Mutations in a minibinder against a Bacillus FtsK gamma domain-containing protein

The target was an FtsK gamma domain-containing protein from Bacillus, and the sequence used may represent a single domain of it. The site spanned several helices and their adjoining loops, mixing exposed hydrophobic side chains with charged ones.

Target sequence: MKKSLTYEEVRDWVMSNPFGDRTMSPIAIKYRYMISYMDAAKFLERLEQDGIVSQWDEVVGSPRTILKTSQSSGNV

Starting binder, 75 residues: SAEVDAFLRGFKSKDDLRRTIEAVKRAPSPEEAARDFMFGGPKPAEAPDAPSYSAGRQERHRRGLVRVFSEIAAQ

Predicted starting complex, target first:
Amino acid sequence: MKKSLTYEEVRDWVMSNPFGDRTMSPIAIKYRYMISYMDAAKFLERLEQDGIVSQWDEVVGSPRTILKTSQSSGNV
Amino acid sequence: SAEVDAFLRGFKSKDDLRRTIEAVKRAPSPEEAARDFMFGGPKPAEAPDAPSYSAGRQERHRRGLVRVFSEIAAQ
Repeated sequence: MKKSLTYEEVRDWVMSNPFGDRTMSPIAIKYRYMISYMDAAKFLERLEQDGIVSQWDEVVGSPRTILKTSQSSGNV
Repeated sequence: SAEVDAFLRGFKSKDDLRRTIEAVKRAPSPEEAARDFMFGGPKPAEAPDAPSYSAGRQERHRRGLVRVFSEIAAQ
């Protein structure tokens, strides 16, 4: 059975602040999961709708700010 | 340009960046390079909980990629 990448998997990874700087781009998602740019952008749109990342600034590929993390500390 | 710089900041691997730039320069056109970047990927992915993606947002991504890739190809 093939397993598609789920939103929950992407969400958990993004919320872990994986690069330590509270940024996330569709390019980083694309290469992390080996998916298309548009699929990565769709995951970010859902994350935006859920309040986890900042609104897209309409600059292609640009990083979003991670607004909610699974870590409650104030470290960036 | 600031748009190209923002795009390049999205990469976390220099190897991935270099491969992307080389692919853009090899492509028959920036439009074809953009299409391949937008929809190409070795793994299938579905965003099963995502509502339909806005057609306007997809077109904005396409136009932006064409602009950025045009600048890259001209270097």

In the starting design, binder Phe7 and Phe11 lay against target Ile27, the end of binder helix 3 hydrogen-bonded to the backbone of target Tyr37 and Met38, and binder helix 4 presented arginines to target Glu48 and Glu58. All structures and binding effects described here were computed rather than measured. Each mutant was made from, and compared with, the current lead, initially the starting design.

E3D with A6F, in helix 1, produced no clear shift in predicted binding and was not retained. Both binder positions went from grazing the loop around target Val59 to resting against that valine. Extra contact at this edge of the site apparently added little.

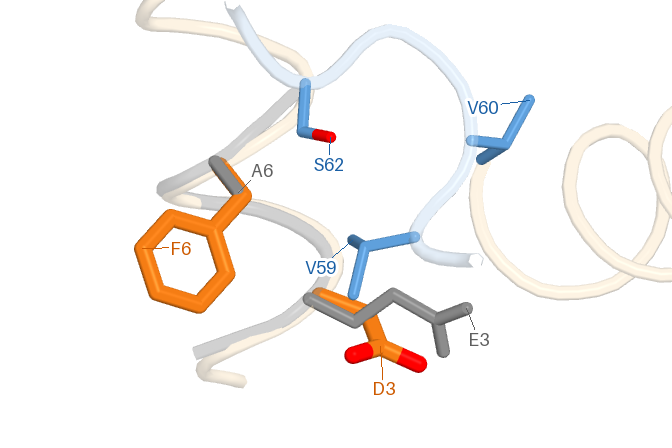
E3D and A6F near target Val59, Val60 and Ser62, with old side chains in gray, new ones in orange and target residues in blue. In every panel, a dashed line is a polar contact in that particular model; a bond that most other predictions lack is treated as absent in the text.

The affinity of the F37A, M38I mutant was estimated to be far lower than that of the current lead. In binder helix 3, Ala37 kept its backbone hydrogen bond but lost the ring's packing against target Lys30 and Tyr37. Binder Ile38 lost the backbone bonds to target Tyr37 and Met38, and binder Phe39 left target Met38. Both the missing ring and the branched isoleucine may have unseated the helix end.

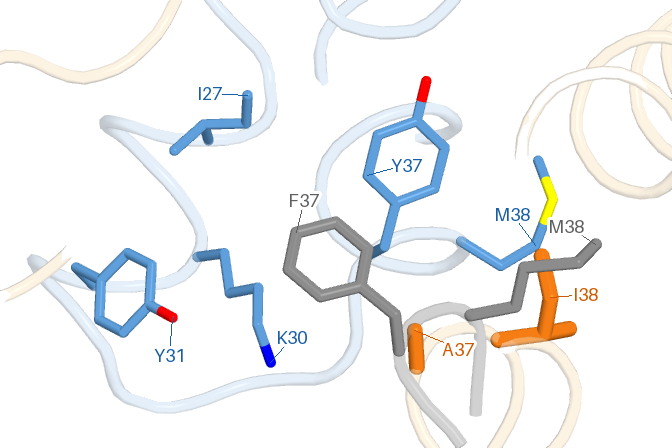
F37A and M38I with target Ile27, Lys30, Tyr31, Tyr37 and Met38.

Against the current lead, F11Y with F37L likely tied on predicted binding, and the lead was unchanged. Binder Leu37 preserved the contacts with target Lys30 and Tyr37, suggesting that a sizeable aliphatic group could replace the ring. In the loop after helix 1, binder Tyr11 kept target Ile27 but lost Tyr31.

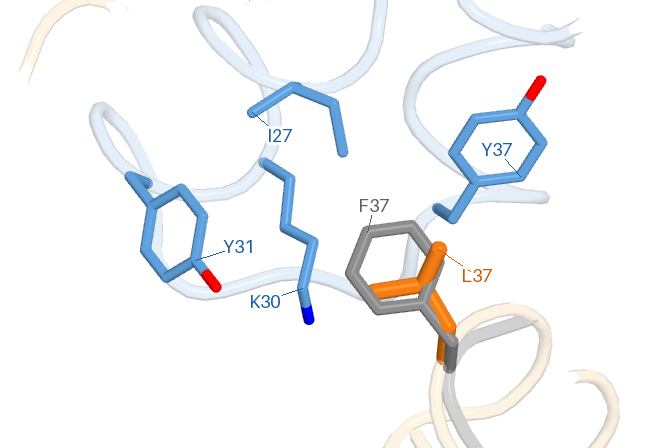
F37L with target Ile27, Lys30, Tyr31 and Tyr37.

F37W with Y53R moved predicted binding downward. Binder Trp37 reached target Ile27 and hydrogen-bonded to Tyr31, but gave up the backbone bond to target Tyr37. In helix 4, binder Arg53 found no stable partner where tyrosine had covered target Met38 and Lys42. Either an oversized ring or a positive charge near that lysine could have been responsible.

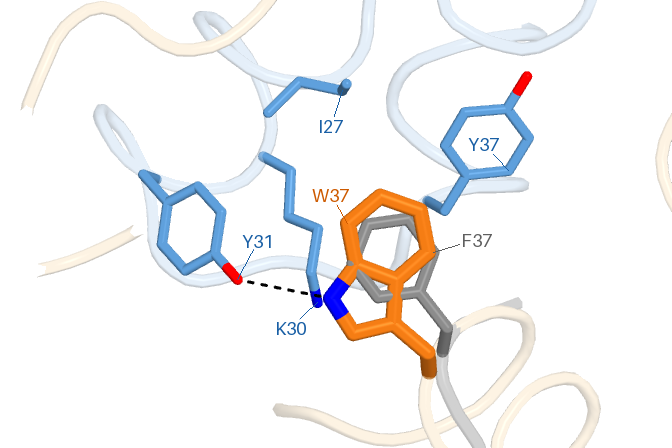
F37W with target Ile27, Lys30, Tyr31 and Tyr37.

Estimated affinity for the F37N, A45L mutant was far below that of the current lead. The complex could not be modelled reliably, so the new contacts were unknown. A small polar asparagine would plausibly be a poor substitute for the ring against target Lys30 and Tyr37, although replacing binder Ala45, a loop residue beside target Asp39, may also have mattered.

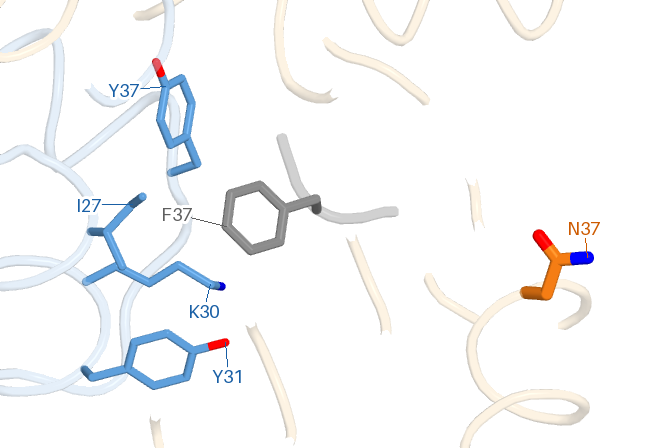
F37N, laid onto the earlier design's pose, with target Ile27, Lys30, Tyr31 and Tyr37.

F11S with F39H was predicted to lose to the current lead on binding. Binder Ser11 only brushed target Ile27, whereas phenylalanine had covered both Ile27 and Tyr31. In helix 3, binder His39 largely gave up the packing on target Met38. Both mutations exchanged a hydrophobic ring for a more polar group, probably leaving nonpolar target surface less well buried.

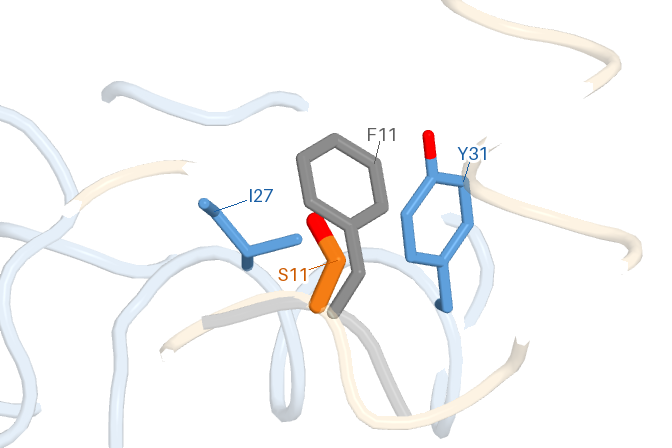
F11S with target Ile27 and Tyr31.

For F11L with R60E, the direction of predicted binding was downward. Binder Leu11 retained target Ile27 and Tyr31. In helix 4, binder Glu60 still lay on target Trp56 but lost the salt bridge to Glu58, and the bridge from binder Arg57 to target Glu48 also disappeared. Charge reversal beside an acidic patch was the likelier cause, although it was not tested alone.

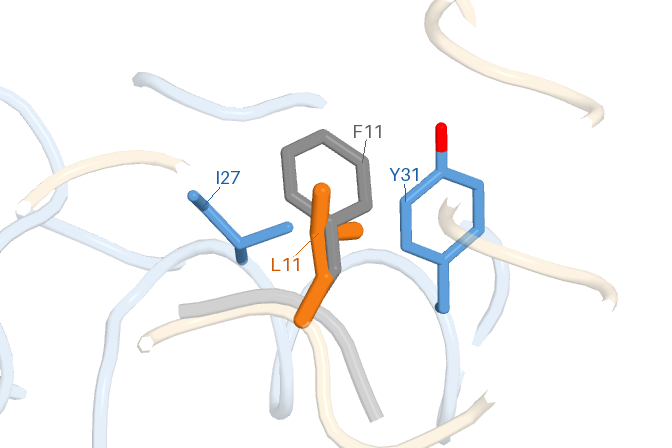
F11L with target Ile27 and Tyr31.

The F11R, Q58L mutant had a much lower estimated affinity than the current lead. Binder Arg11 kept target Ile27 but lost Tyr31, while binder Leu58 in helix 4 touched target Met38 as glutamine had. These contacts did not explain so large a drop, since the F11Y mutant had also lost target Tyr31. Placing a charge on a hydrophobic patch was one possible cost.

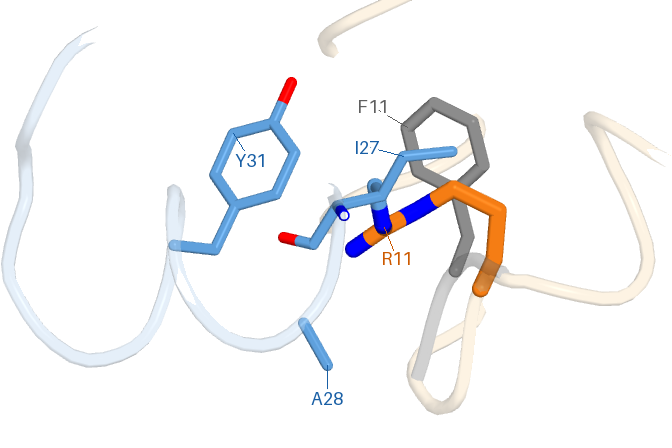
F11R with target Ile27, Ala28 and Tyr31.

R9M with A45S was expected to tie with the current lead on binding and was not carried forward. In helix 1, binder Met9 settled onto target Pro63, which arginine had only skimmed. Binder Ser45 lost the contact with target Asp39 and lay loosely near Ser4 and Leu5. The changes may have been minor or may have offset each other.

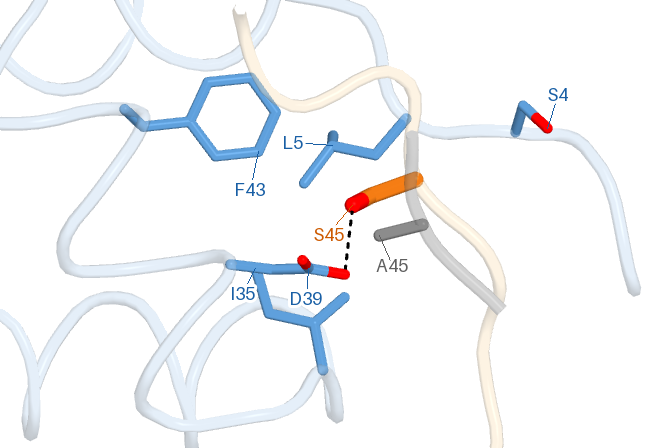
A45S with target Ser4, Leu5, Ile35, Asp39 and Phe43.

E46P with Q58R sent predicted binding sharply downward. Binder Glu46, in the long loop between helices 3 and 4, had made only marginal contacts, while binder Gln58 had rested on target Met38. The mutant had no dependable placement on the target. Proline may have restricted the loop unfavorably, or position 58 may have needed its glutamine, as both mutants replacing it fared very poorly.

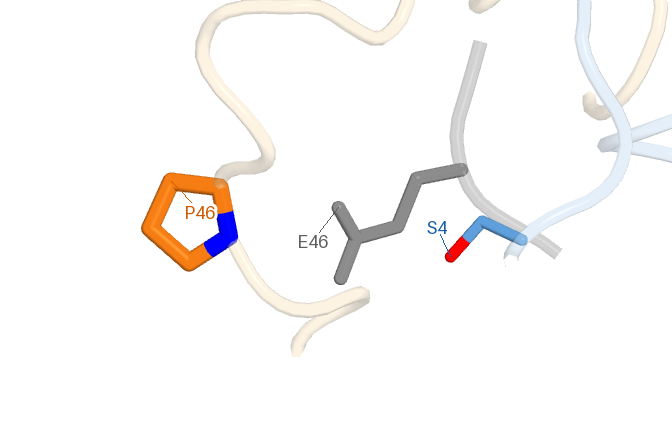
E46P, laid onto the earlier design's pose, with target Ser4.

The affinity of the K12R, G41S mutant was estimated to be higher than that of the current lead, and it became the new lead. Binder Arg12, in the first loop, kept lysine's packing on target Phe19 and salt bridge to Asp21, and added a hydrogen bond to target Thr23. A guanidinium group is well suited to engaging neighboring acceptors at once. In the long loop, binder Ser41 packed against target Ile35, which glycine had scarcely reached. The two contributions could not be separated.

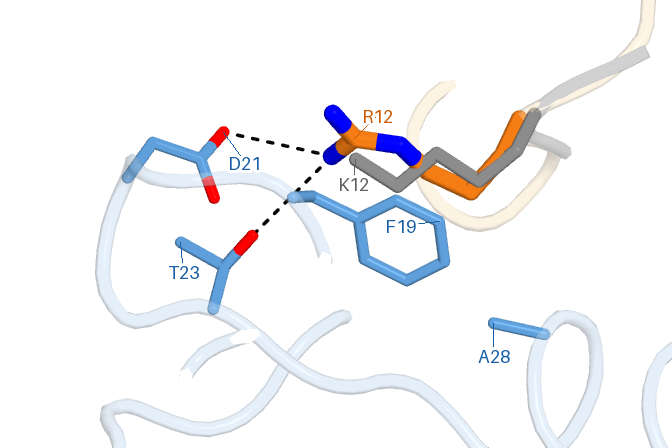
K12R with target Phe19, Asp21, Thr23 and Ala28.

Against this lead, D49V with G64I likely lost heavily on predicted binding. In the long loop, binder Val49 lacked even the faint contacts of aspartate with target Leu5, Tyr7 and Phe43. In helix 4, binder Ile64 gained packing on target Val60, but binder Tyr53 lost target Met38 and binder Ala50 lost target Lys42. Bulk in place of glycine may have displaced the helix.

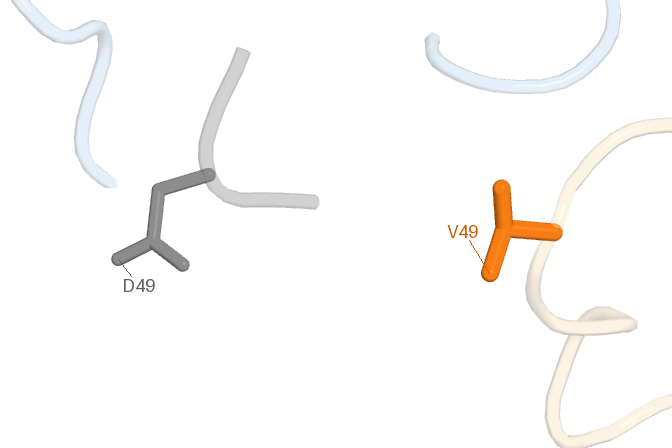
D49V, with the old binder laid onto the new pose and no target residue close enough to be drawn.

G10S with Y53F shifted predicted binding downward. Binder Phe53 kept tyrosine's contacts with target Met38, Ala41, Lys42 and Glu45. At the end of helix 1, binder Ser10 touched target Ile27 and Gly61 but lost glycine's backbone hydrogen bond to target Ser25. This suggested that glycine permitted a close approach, although a role for the tyrosine hydroxyl was not excluded.

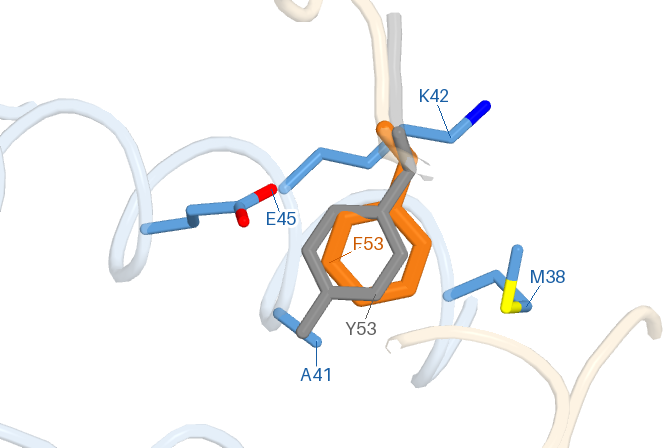
Y53F with target Met38, Ala41, Lys42 and Glu45.

The P48R, H61V mutant's estimated affinity was close to that of the current lead, which was kept. In helix 4, binder Val61 lost histidine's hydrogen bond to target Tyr37 but still packed on target Tyr37, Met38 and Trp56, and added Val60. Nonpolar packing may therefore have sufficed there. In the long loop, binder Arg48 made no lasting contact, where proline had only grazed target Leu5.

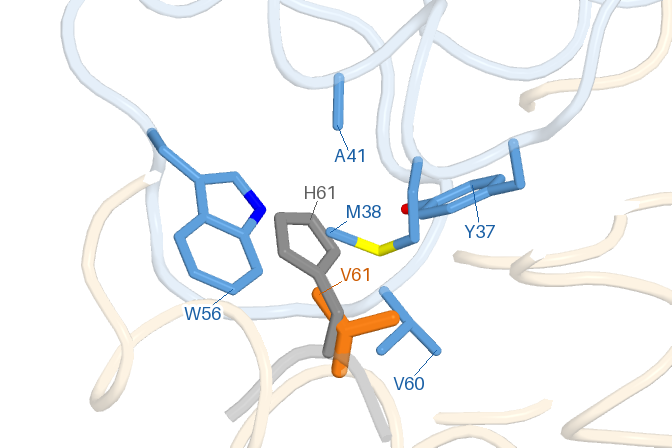
H61V with target Tyr37, Met38, Ala41, Trp56 and Val60.

G40S with A47P was predicted to beat the current lead on binding, and both mutations were carried forward. Binder Pro47 packed against target Asp39, Lys42 and Phe43, where alanine had had no stable partner. Binder Ser40 lost glycine's backbone hydrogen bond to target Lys30, but other parts of the loop engaged: binder Ser41 and Lys43 bonded to the backbone of target Ser36 and Met34, respectively, and binder Pro44 met target Ser4. Proline may have both supplied surface and stiffened the loop, though neither mutation was tested alone.

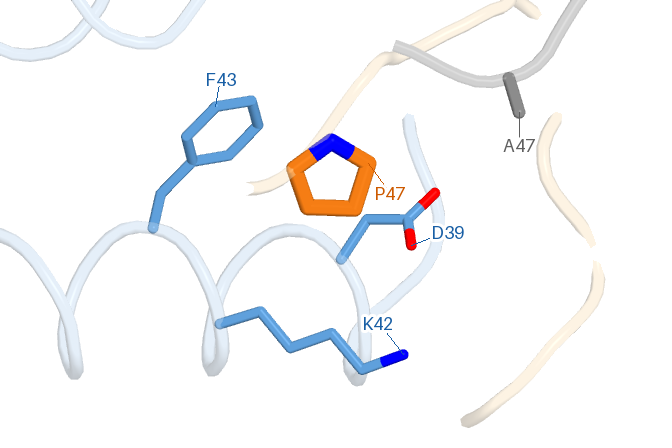
A47P with target Asp39, Lys42 and Phe43, the old binder laid onto the new pose.

With M38K and Y53F, predicted binding fell steeply. Binder Lys38 still touched target Met38 but lost methionine's backbone hydrogen bonds to target Ser36 and Met38. The bonds from binder Phe37 to target Tyr37 and from binder Ser41 to target Ser36 also disappeared. Binder Phe53 moved from target Glu45 to Met38, Ala41 and Lys42. A charge at the closely fitted end of helix 3 may have disrupted the network, although Y53F had also appeared in an earlier losing pair.

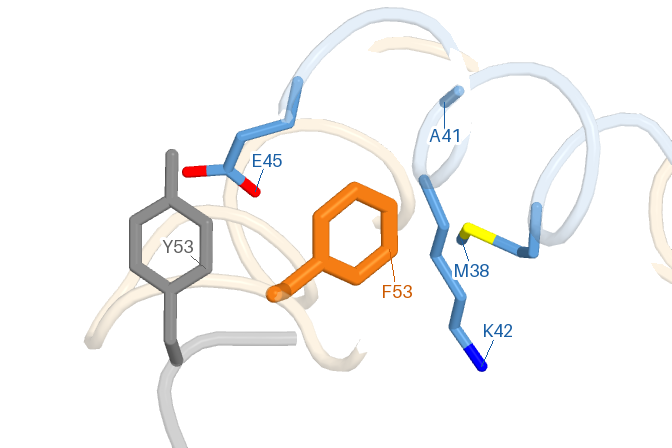
Y53F with target Met38, Ala41, Lys42 and Glu45, the old binder laid onto the new pose.

Affinity for the F37H, P44M mutant was estimated to be lower than that of the current lead. Binder His37 kept the contacts with target Lys30 and Tyr37, and binder Met44 kept those with target Ser4 and Leu5. Apart from binder Tyr53 leaving target Glu45, the contacts offered little explanation. A more polar ring or a more flexible loop could have contributed.

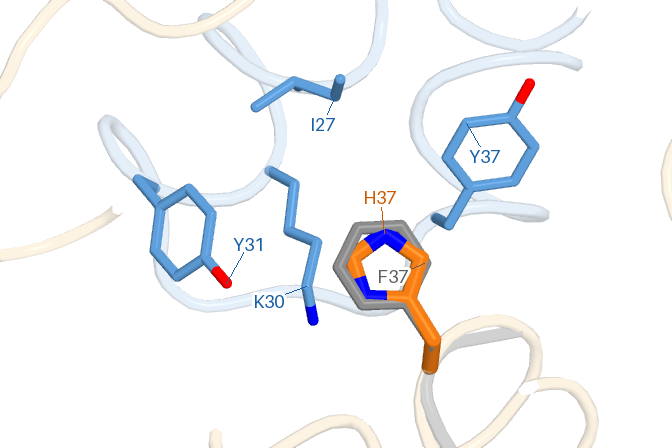
F37H with target Ile27, Lys30, Tyr31 and Tyr37.

Against the current lead, R9I with Y53K likely lost by a wide margin on predicted binding. Binder Ile9 exchanged a marginal contact with target Pro63 for packing on Ile27, while binder Phe7 lost target Val60. Binder Lys53 made no persistent contact where tyrosine had lain on target Glu45. As with Y53R, a flexible cation seemed a poor replacement for the ring, despite the nearby glutamate.

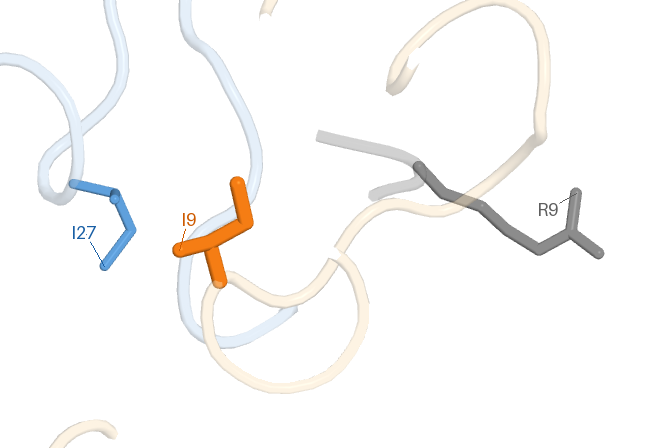
R9I with target Ile27, the old binder laid onto the new pose.

S41N with E46W moved predicted binding downward. Binder Asn41 lost serine's packing on target Ile35 and Ser36 and its hydrogen bond to the Ser36 backbone. Binder Trp46 spread over target Lys3, Ser4, Leu5 and Tyr33, but the backbone bonds from binder positions 44 and 46 to target Leu5 were lost. Broader side-chain contact apparently did not compensate for a poorer loop fit.

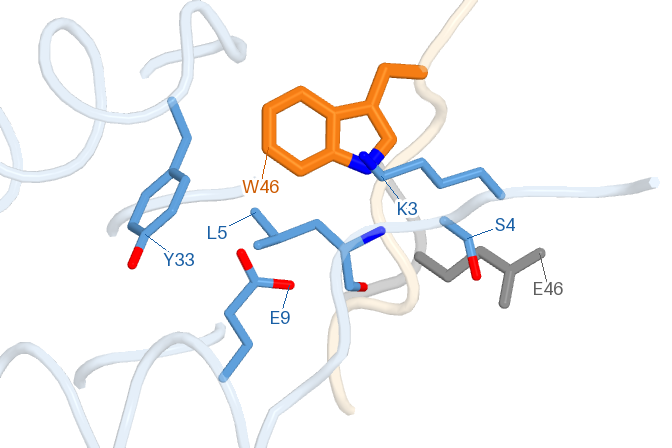
E46W with target Lys3, Ser4, Leu5, Glu9 and Tyr33, the old binder laid onto the new pose.

The best design overall carried K12R, G40S, G41S and A47P. It was predicted to bind far better than the starting design, and its interface was modelled with confidence.

Final sequence: SAEVDAFLRGFRSKDDLRRTIEAVKRAPSPEEAARDFMFSSPKPAEPPDAPSYSAGRQERHRRGLVRVFSEIAAQ

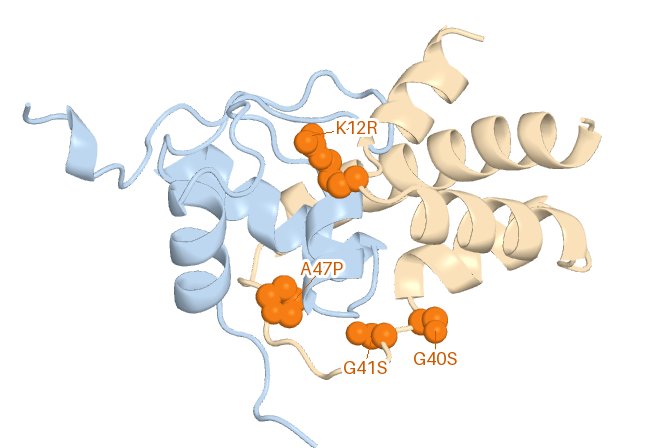
The final complex, with the target in pale blue, the binder in pale orange and side chains that differ from the start as orange spheres.

Taken together, the predictions favored a binder anchored by backbone hydrogen bonds from the end of helix 3 to target Ser36, Tyr37 and Met38, with phenylalanine or leucine at binder position 37, methionine at 38 and phenylalanine at 39. Near target Ile27 they favored binder Gly10 and an aromatic residue at 11, followed by Arg12 facing target Phe19, Asp21 and Thr23. The binder's long loop did best with serines at 40 and 41, proline at 47, and backbone pairing from positions 44 and 46 to target Leu5. On binder helix 4, the preferred set was Tyr53, Gln58, Gly64, arginines at 57 and 60 opposite the target glutamates, and histidine or valine at 61.

Because mutations were made in pairs, these assignments remained inferences. The predictions disfavored mutants with small, polar or oversized residues at binder position 37, serine or arginine at 11, positive charge at 38, 53 or 58, or negative charge at 60. They also disfavored larger side chains whose added packing came at the expense of backbone hydrogen bonds, as at binder positions 10, 37 and 46.